The binder covers a compact surface in the C-terminal half of its target, a helix-turn-helix transcriptional regulator from Enterococcus. There, one face of a helix leads through a short loop into a second helical stretch. All structures and outcomes described here are computed by a structure prediction model, and none has been tested experimentally.

The target sequence is MNSLKKARIEKGLSQKEAAKGIGISYSLLVKLENGLRGASDKNKVKIALFYDSTVQDIFFENSITNGEGVAR

The starting binder, an antibody Fv, is VH: EVQLVESGGGLVQPGGSLRLSCAASGFTSSILFMHWVRQAPGKGLEWVAYIFDWVNIRSYADSVKGRFTISADTSKNTAYLQMNSLRAEDTAVYYCARRDHNFRSFRSFTNSWYFDYWGQGTLVTVSS VL: DIQMTQSPSSLSASVGDRVTITCRASQSISNRLAWYQQKPGKAPKLLIYSASTLHSGVPSRFSGSRSGTDFTLTISSLQPEDFATYYCQQSRSPPWTFGQGTKVEIK

Backbone model:
Amino acid sequence: MNSLKKARIEKGLSQKEAAKGIGISYSLLVKLENGLRGASDKNKVKIALFYDSTVQDIFFENSITNGEGVAR
Amino acid sequence: EVQLVESGGGLVQPGGSLRLSCAASGFTSSILFMHWVRQAPGKGLEWVAYIFDWVNIRSYADSVKGRFTISADTSKNTAYLQMNSLRAEDTAVYYCARRDHNFRSFRSFTNSWYFDYWGQGTLVTVSS
Amino acid sequence: DIQMTQSPSSLSASVGDRVTITCRASQSISNRLAWYQQKPGKAPKLLIYSASTLHSGVPSRFSGSRSGTDFTLTISSLQPEDFATYYCQQSRSPPWTFGQGTKVEIK
Repeated sequence: MNSLKKARIEKGLSQKEAAKGIGISYSLLVKLENGLRGASDKNKVKIALFYDSTVQDIFFENSITNGEGVAR
Repeated sequence: EVQLVESGGGLVQPGGSLRLSCAASGFTSSILFMHWVRQAPGKGLEWVAYIFDWVNIRSYADSVKGRFTISADTSKNTAYLQMNSLRAEDTAVYYCARRDHNFRSFRSFTNSWYFDYWGQGTLVTVSS
Repeated sequence: DIQMTQSPSSLSASVGDRVTITCRASQSISNRLAWYQQKPGKAPKLLIYSASTLHSGVPSRFSGSRSGTDFTLTISSLQPEDFATYYCQQSRSPPWTFGQGTKVEIK
């Protein structure tokens, strides 16, 4: 389960509820959670805003190539 | 020299309309986001609305929802607050305010809105 | 909405005094709290963000702390320029609510 899907489940939201809250289509959120499509930078920011998280934690968690820290 | 300058305040009758502008200058990023915060005379601060234009997000306080509309013109680095159906309780100094637009990195961006830049304020008076 | 209860509403103090202002959130906001100073006729000025991080250019006599949902602004030795109204603000989620303010007056 990727960090994007985990964030939604931790909020107790359906994919439809989350997509509405983020401001993206249901179809796009489903594809993003299933790894069938990458999120644009704009959509990464929208998703991070909605989940009160960071782009790093949702899309790049444990990435060695990034090296950026996230405040807990 | 970072600056936020509000304009468009004035005296208006209840039920009337005003449009406030917030012109931003001295910021290096073209990404425009802006908050409006108001302060009634002798009272505290109340968040009103924000726009994050790049990601097409707008949000409003319940007290103004349906009456106020926030918008932006990124080519002019300007945010607007259209205020309709004004009431006496909307009387306040209106500030535009924003967080540091350099988020160090998109990867560390968070939904934590505190305001390190403020305009001088513009007074809106709604008198019956 | 997250309610921010600030106390006291006002206090009188002398130059050199240690001043403590508290703010309580109605629910958990993690460390997502800011403090502002406002002088009459002027816009608020950010002092502290993330509960305890001092904003650039703010004197070190200002400090912030957190215990659960209780937040404290401390001025270790009050200066003449510190007589102002102070606000807390939760920066966790919209609506980004403010405390009612604390007016710090000269004794």

Numbering runs sequentially along each chain, without an antibody numbering scheme. Binder residues are marked heavy or light, and all others belong to the target.

The first mutant changes heavy isoleucine 57 to valine and light proline 94 to arginine. Neither old residue has assignable contacts, because the starting binder cannot be placed reliably. The mutant is predicted to bind more tightly and becomes the baseline. Heavy Val57 rests on Leu49 and light Arg94 forms a salt bridge with Asp52. The charge pair plausibly anchors the binder, although either edit could contribute.

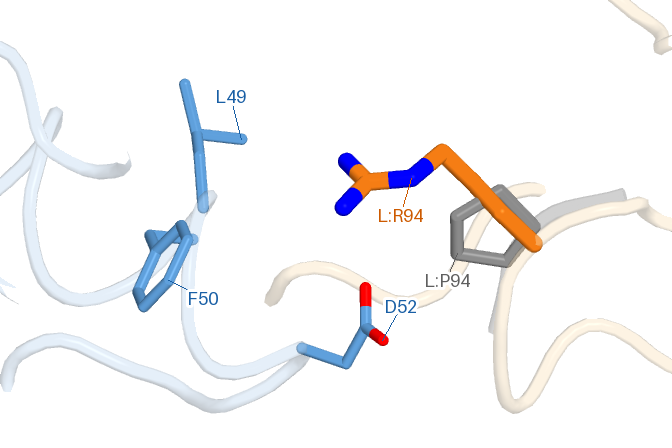
Light proline 94 to arginine near Leu49, Phe50 and Asp52, with the old side chain gray, the new one orange and target residues blue. In every panel, a dashed line is a polar contact in that particular model; a bond that most other predictions lack is treated as absent in the text.

The second mutant changes heavy valine 55 to phenylalanine and heavy phenylalanine 109 to threonine. The valine, in CDR-H2, lies against Lys42, Val45 and Lys46, and the phenylalanine, in CDR-H3, against Leu49 and target Val55. Compared with the baseline, it shows a large loss of predicted affinity. No reliable pose remains, perhaps because one hydrophobic contact is crowded while the other is stripped away.

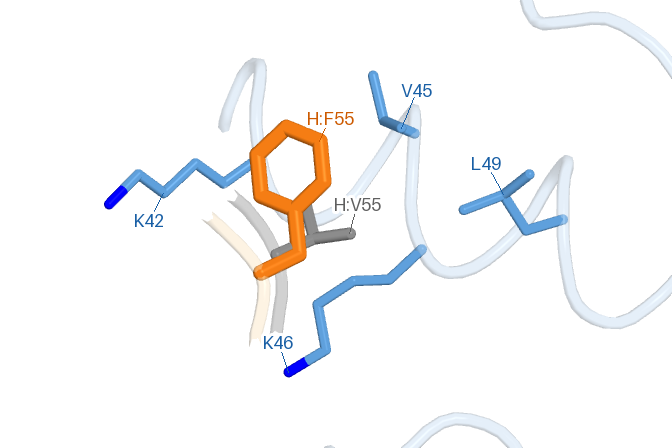
Heavy valine 55 to phenylalanine near Lys42, Val45, Lys46 and Leu49.

The third mutant changes heavy isoleucine 31 to tyrosine, arginine 104 to lysine, asparagine 111 to proline and tryptophan 113 to phenylalanine. The first two make no lasting target contact, while the last two touch Leu49, and heavy Asn111 also hydrogen-bonds to Asp52. The predicted effect on binding is favorable, and all four edits carry forward. The pose shifts, bringing heavy Phe113 against Asp52, Ser53 and Thr54 and letting light Trp96 hydrogen-bond to Asp52. Heavy Pro111, like the other two new residues, has no steady contact, but may help by stiffening CDR-H3.

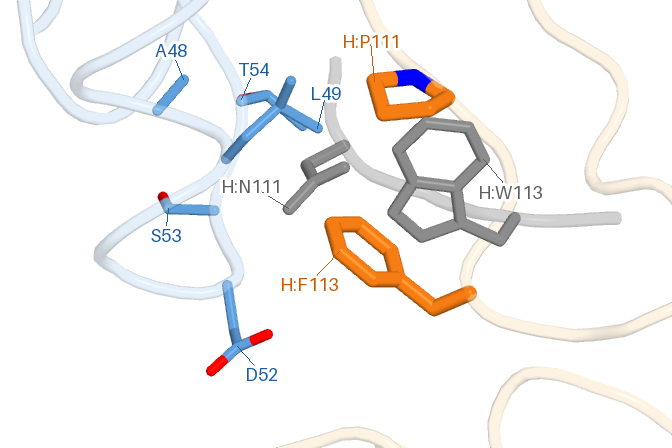
Heavy asparagine 111 to proline and tryptophan 113 to phenylalanine near Leu49, Asp52, Ser53 and Thr54.

The fourth mutant combines heavy tyrosine 50 to proline with heavy valine 55 to phenylalanine. The tyrosine grazes Leu49, and the valine still meets Lys42, Val45 and Lys46. With these edits, the complex is expected to be less stable. Heavy Phe55 moves to Leu49, heavy Pro50 makes no lasting contact, and heavy Phe52 and Trp54 lose Val45. The bulky ring or a proline-distorted strand could be displacing CDR-H2.

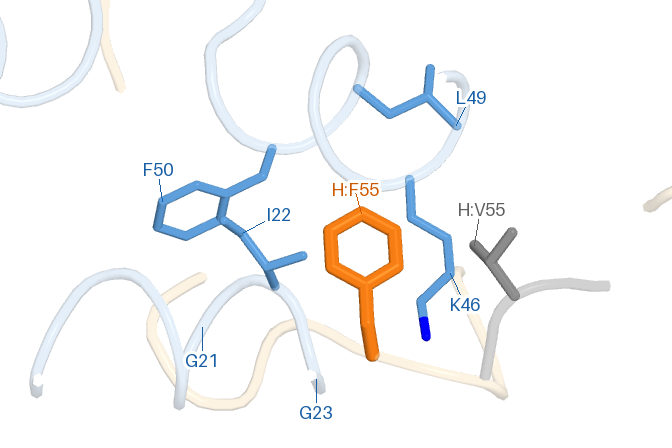
Heavy valine 55 to phenylalanine near Lys46, Leu49, Phe50 and target residues 21 to 23.

The fifth mutant changes heavy tyrosine 50 to lysine and heavy phenylalanine 109 to threonine. The tyrosine only skims Leu49, whereas the phenylalanine covers Val45, Leu49 and target Val55, also sharing a backbone hydrogen bond with the last. These swaps leave a much weaker predicted binder, with no dependable pose. Both mutants carrying this threonine behave alike, suggesting that it is too small and polar for the patch.

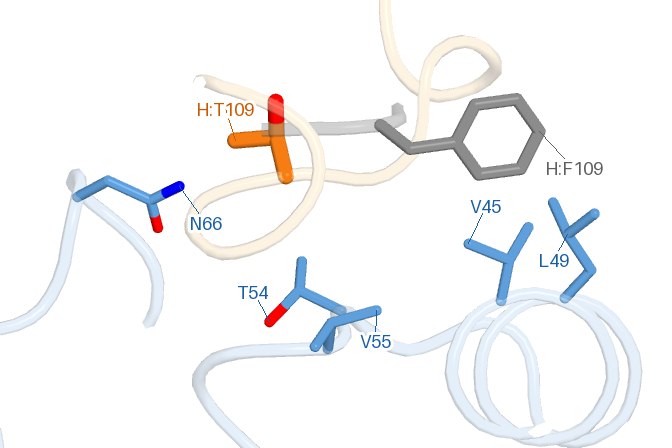
Heavy phenylalanine 109 to threonine near target Val45, Leu49, Thr54 and Val55.

The sixth mutant changes heavy phenylalanine 113, which lies along Asp52, Ser53 and Thr54, to histidine, and light serine 93, which brushes Lys11 and Asp52, to threonine. Were the binder to adopt both, the predicted result would be a loss of binding. Light Thr93 behaves like the serine, but heavy His113 only grazes the loop, and heavy Phe109 loses its packing against target Val55. The smaller, more polar ring probably fills the space less well.

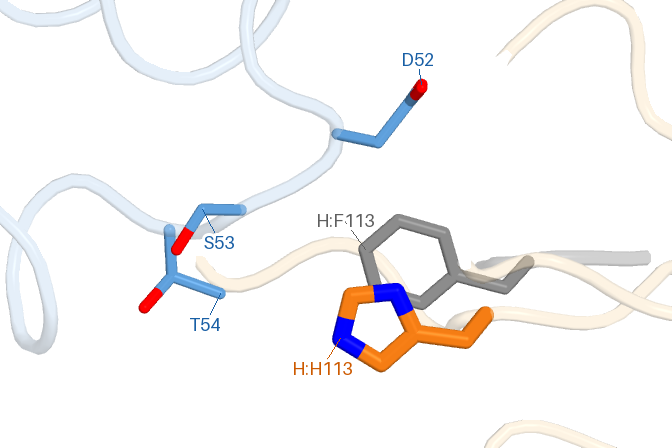
Heavy phenylalanine 113 to histidine near Asp52, Ser53 and Thr54.

The seventh mutant changes only heavy valine 55, seated against Lys42, Val45 and Lys46, to leucine. It is predicted to bind about as well as the baseline, which is retained. Leucine keeps the same partners, so a slightly larger aliphatic group appears tolerable. A new salt bridge from heavy Arg107 to Asp41 may offset contacts lost by heavy Phe52 and Trp54.

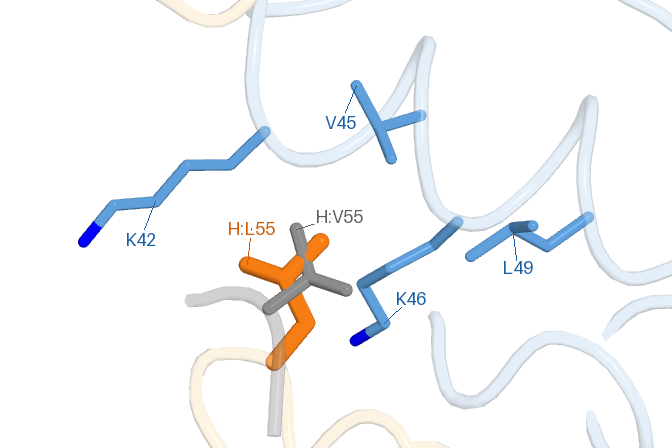
Heavy valine 55 to leucine near Lys42, Val45, Lys46 and Leu49.

The eighth mutant changes heavy threonine 110, which touches Thr54, to aspartate. Relative to the baseline, it shows a gain in predicted affinity, and the edit is kept. The aspartate still touches Thr54, which does not itself explain the gain. The benefit may be indirect: heavy Arg107 now hydrogen-bonds to Gln56 and heavy Trp54 makes a backbone hydrogen bond with Lys42, although some packing against Leu49 and Asp52 is lost.

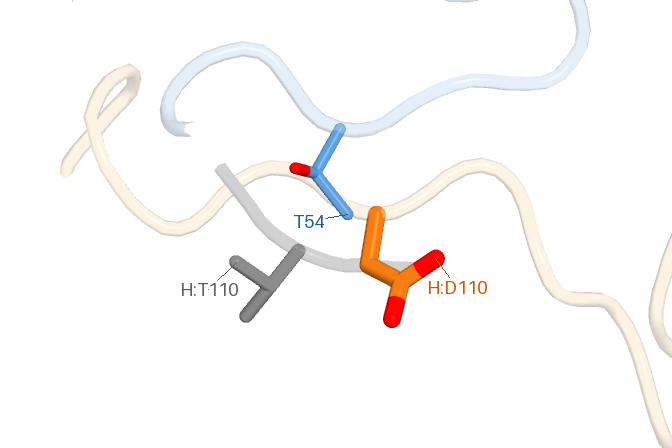
Heavy threonine 110 to aspartate beside Thr54.

The ninth mutant changes heavy arginine 107 to leucine and heavy proline 111 to asparagine. The arginine hydrogen-bonds to Gln56 and leans on Phe60, and the proline now contacts Leu49, Asp52 and Ser53. The computed effect on binding is strongly unfavorable. Heavy Leu107 keeps Phe60 but cannot replace the hydrogen bond. Heavy Asn111 bonds to the Ser53 backbone, yet heavy Phe109 loses its backbone bond to target Val55, suggesting that CDR-H3 has loosened.

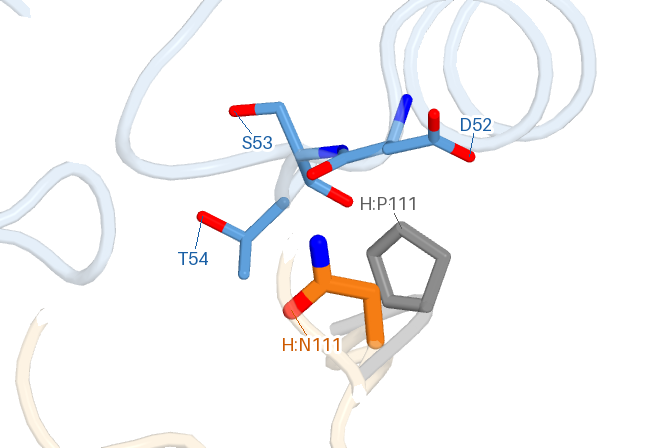
Heavy proline 111 to asparagine near Asp52, Ser53 and Thr54.

The tenth mutant changes heavy phenylalanine 52 to valine, heavy phenylalanine 113 to glutamate, light arginine 94 to aspartate and light tryptophan 96 to phenylalanine. The old phenylalanines touch Val45 and Leu49 respectively, and the tryptophan now has no steady partner. The arginine pairs with Asp52 and hydrogen-bonds to the backbone of Leu49 and Phe50. With these edits, the modelled complex is far less stable. Heavy Val52 moves to Leu49, heavy Glu113 loses contact, and light Asp94 sits close to Asp52. Repulsion in place of a salt bridge is a likely contributor.

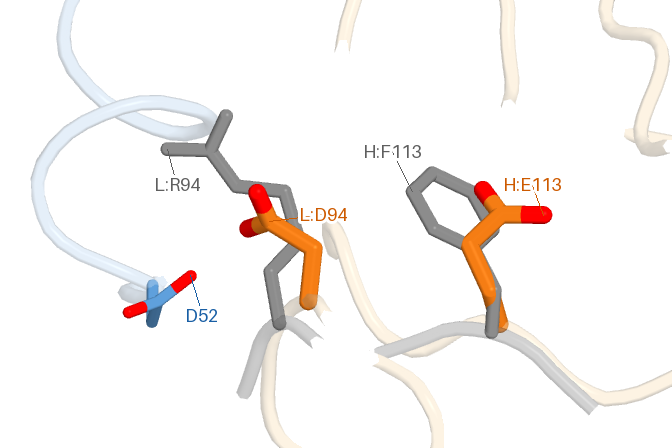
Light arginine 94 to aspartate and heavy phenylalanine 113 to glutamate near Asp52.

The eleventh mutant changes heavy phenylalanine 52 to tyrosine, heavy arginine 107 to threonine, heavy proline 111 to phenylalanine and light arginine 92 to asparagine. In order, the old residues contact Val45; Gln56 and Phe60; Leu49, Asp52 and Ser53; and the Asp52 backbone. The swaps yield a far weaker predicted binder. The pose shifts and both arginines' hydrogen bonds disappear. Heavy Phe111 reaches Val45, Thr54 and target Val55, apparently intruding on heavy Phe109, which loses Val45, Ala48 and Leu49.

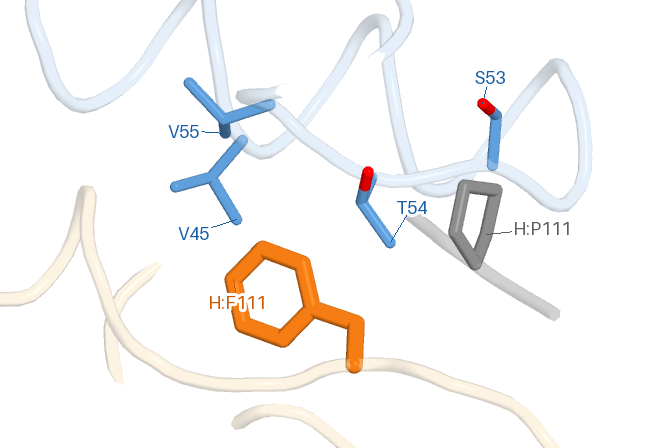
Heavy proline 111 to phenylalanine near target Val45, Ser53, Thr54 and Val55.

The twelfth mutant changes heavy phenylalanine 33 to leucine, heavy phenylalanine 52 to alanine, heavy aspartate 110 to glutamate and light serine 93 to lysine. The first grazes Leu49, and the others touch Val45, Thr54 and Asp52 respectively. Adopting these edits is expected to weaken binding. Heavy Glu110 retains Thr54, but light Lys93 only brushes Lys11 and Asp52. In the shifted pose, heavy Ala52 misses Val45 and heavy Trp54 loses Asp41 and Lys42, so removing the neighboring ring may undermine CDR-H2.

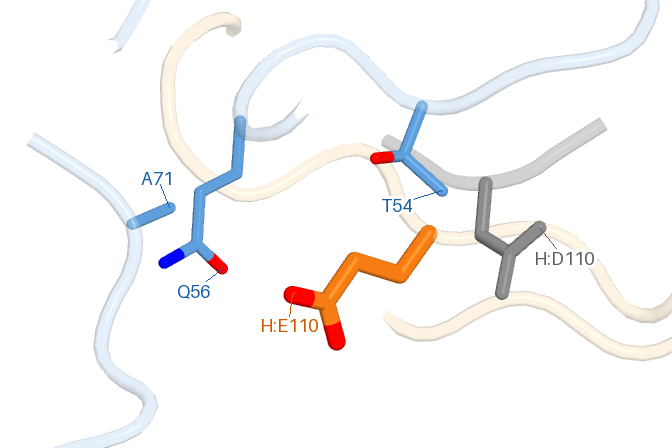
Heavy aspartate 110 to glutamate near Thr54, Gln56 and Ala71.

The thirteenth mutant changes heavy phenylalanine 109 to tyrosine and light arginine 94 to glutamine. The ring sits among Val45, Ala48, Leu49 and target Val55, while the arginine holds Asp52 and the nearby backbone. This mutant is predicted to bind much more loosely. Heavy Tyr109 keeps only Leu49, and light Gln94 scarcely reaches Asp52. A hydroxyl probably suits the nonpolar patch poorly, and glutamine cannot form a salt bridge, but the two effects cannot be separated.

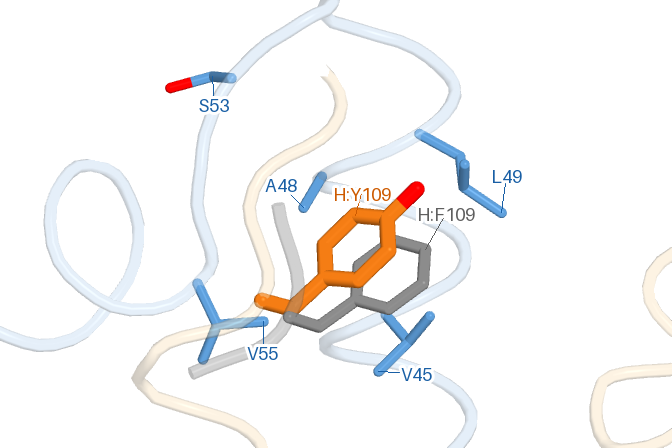
Heavy phenylalanine 109 to tyrosine near target Val45, Ala48, Leu49 and Val55.

The fourteenth mutant changes heavy serine 112, which has no steady target contact, to asparagine, and light serine 93, which touches Asp52, to arginine. Against the baseline, it shows a gain in predicted affinity, and both edits are retained. Heavy Asn112 remains unengaged, and light Arg93 lies against Asp52 without a salt bridge. The contacts offer no clear explanation, and charge alone is a doubtful one, since lysine here belonged to a mutant with weaker predicted binding.

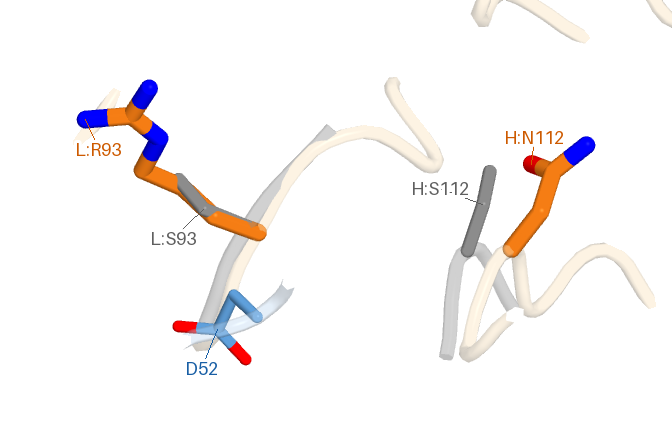
Light serine 93 to arginine and heavy serine 112 to asparagine, with Asp52.

The fifteenth mutant changes heavy phenylalanine 106, which rests on Asp41 and Val45, to valine, and light tryptophan 96, which lacks a steady partner, to tyrosine. The computed effect on binding is favorable, and both edits carry forward. Heavy Val106 keeps the old partners and adds Lys44 and target Val55, while light Tyr96 grazes Asp52. The compact valine may nestle closer to the helix, though neither edit is tested alone.

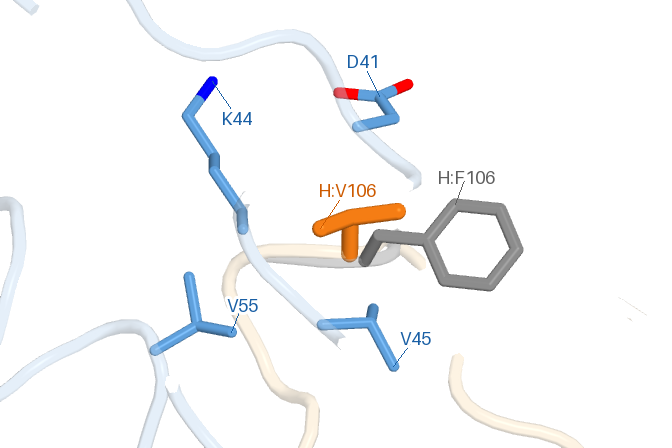
Heavy phenylalanine 106 to valine near target Asp41, Lys44, Val45 and Val55.

This last mutant is the best design overall, with a confidently modelled interface and far better predicted binding than the start. Its sequence is VH: EVQLVESGGGLVQPGGSLRLSCAASGFTSSYLFMHWVRQAPGKGLEWVAYIFDWVNVRSYADSVKGRFTISADTSKNTAYLQMNSLRAEDTAVYYCARRDHNFKSVRSFDPNFYFDYWGQGTLVTVSS VL: DIQMTQSPSSLSASVGDRVTITCRASQSISNRLAWYQQKPGKAPKLLIYSASTLHSGVPSRFSGSRSGTDFTLTISSLQPEDFATYYCQQSRRRPYTFGQGTKVEIK

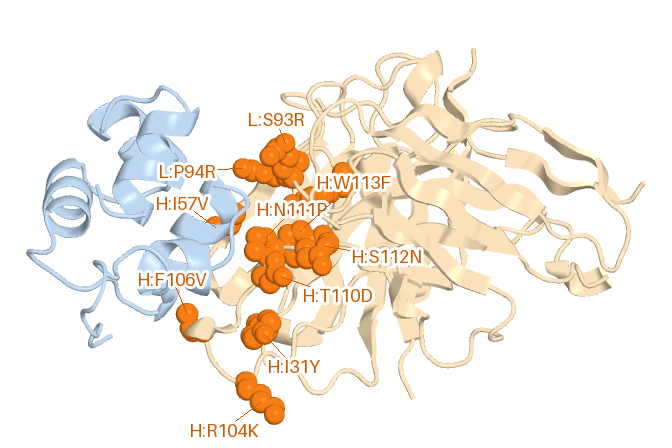
The final complex, with the target pale blue, the binder pale orange and side chains that differ from the start as orange spheres.

For this target, the predictions favor nonpolar cover of Val45, Ala48, Leu49 and target Val55, centered on heavy Phe109 and flanked by heavy Val106 and Phe113. Along the same helix, they favor aromatic heavy Phe52 and Trp54, valine or leucine at heavy 55, and valine at heavy 57. At the polar edges, light Arg94 pairs with Asp52, supported by light Arg92 and Arg93, while heavy Arg107 hydrogen-bonds to Gln56. Heavy Asp110 and Pro111 follow the target loop, with the aspartate the only improvement isolated by a single edit.

The predictions disfavor polar replacements at heavy 109 or 113, phenylalanine at heavy 55, small residues at heavy 52, and loss of heavy Arg107, heavy Pro111 or light Arg94, especially where an acid ends up facing Asp52. Because these warnings all come from combined edits, each remains an inference.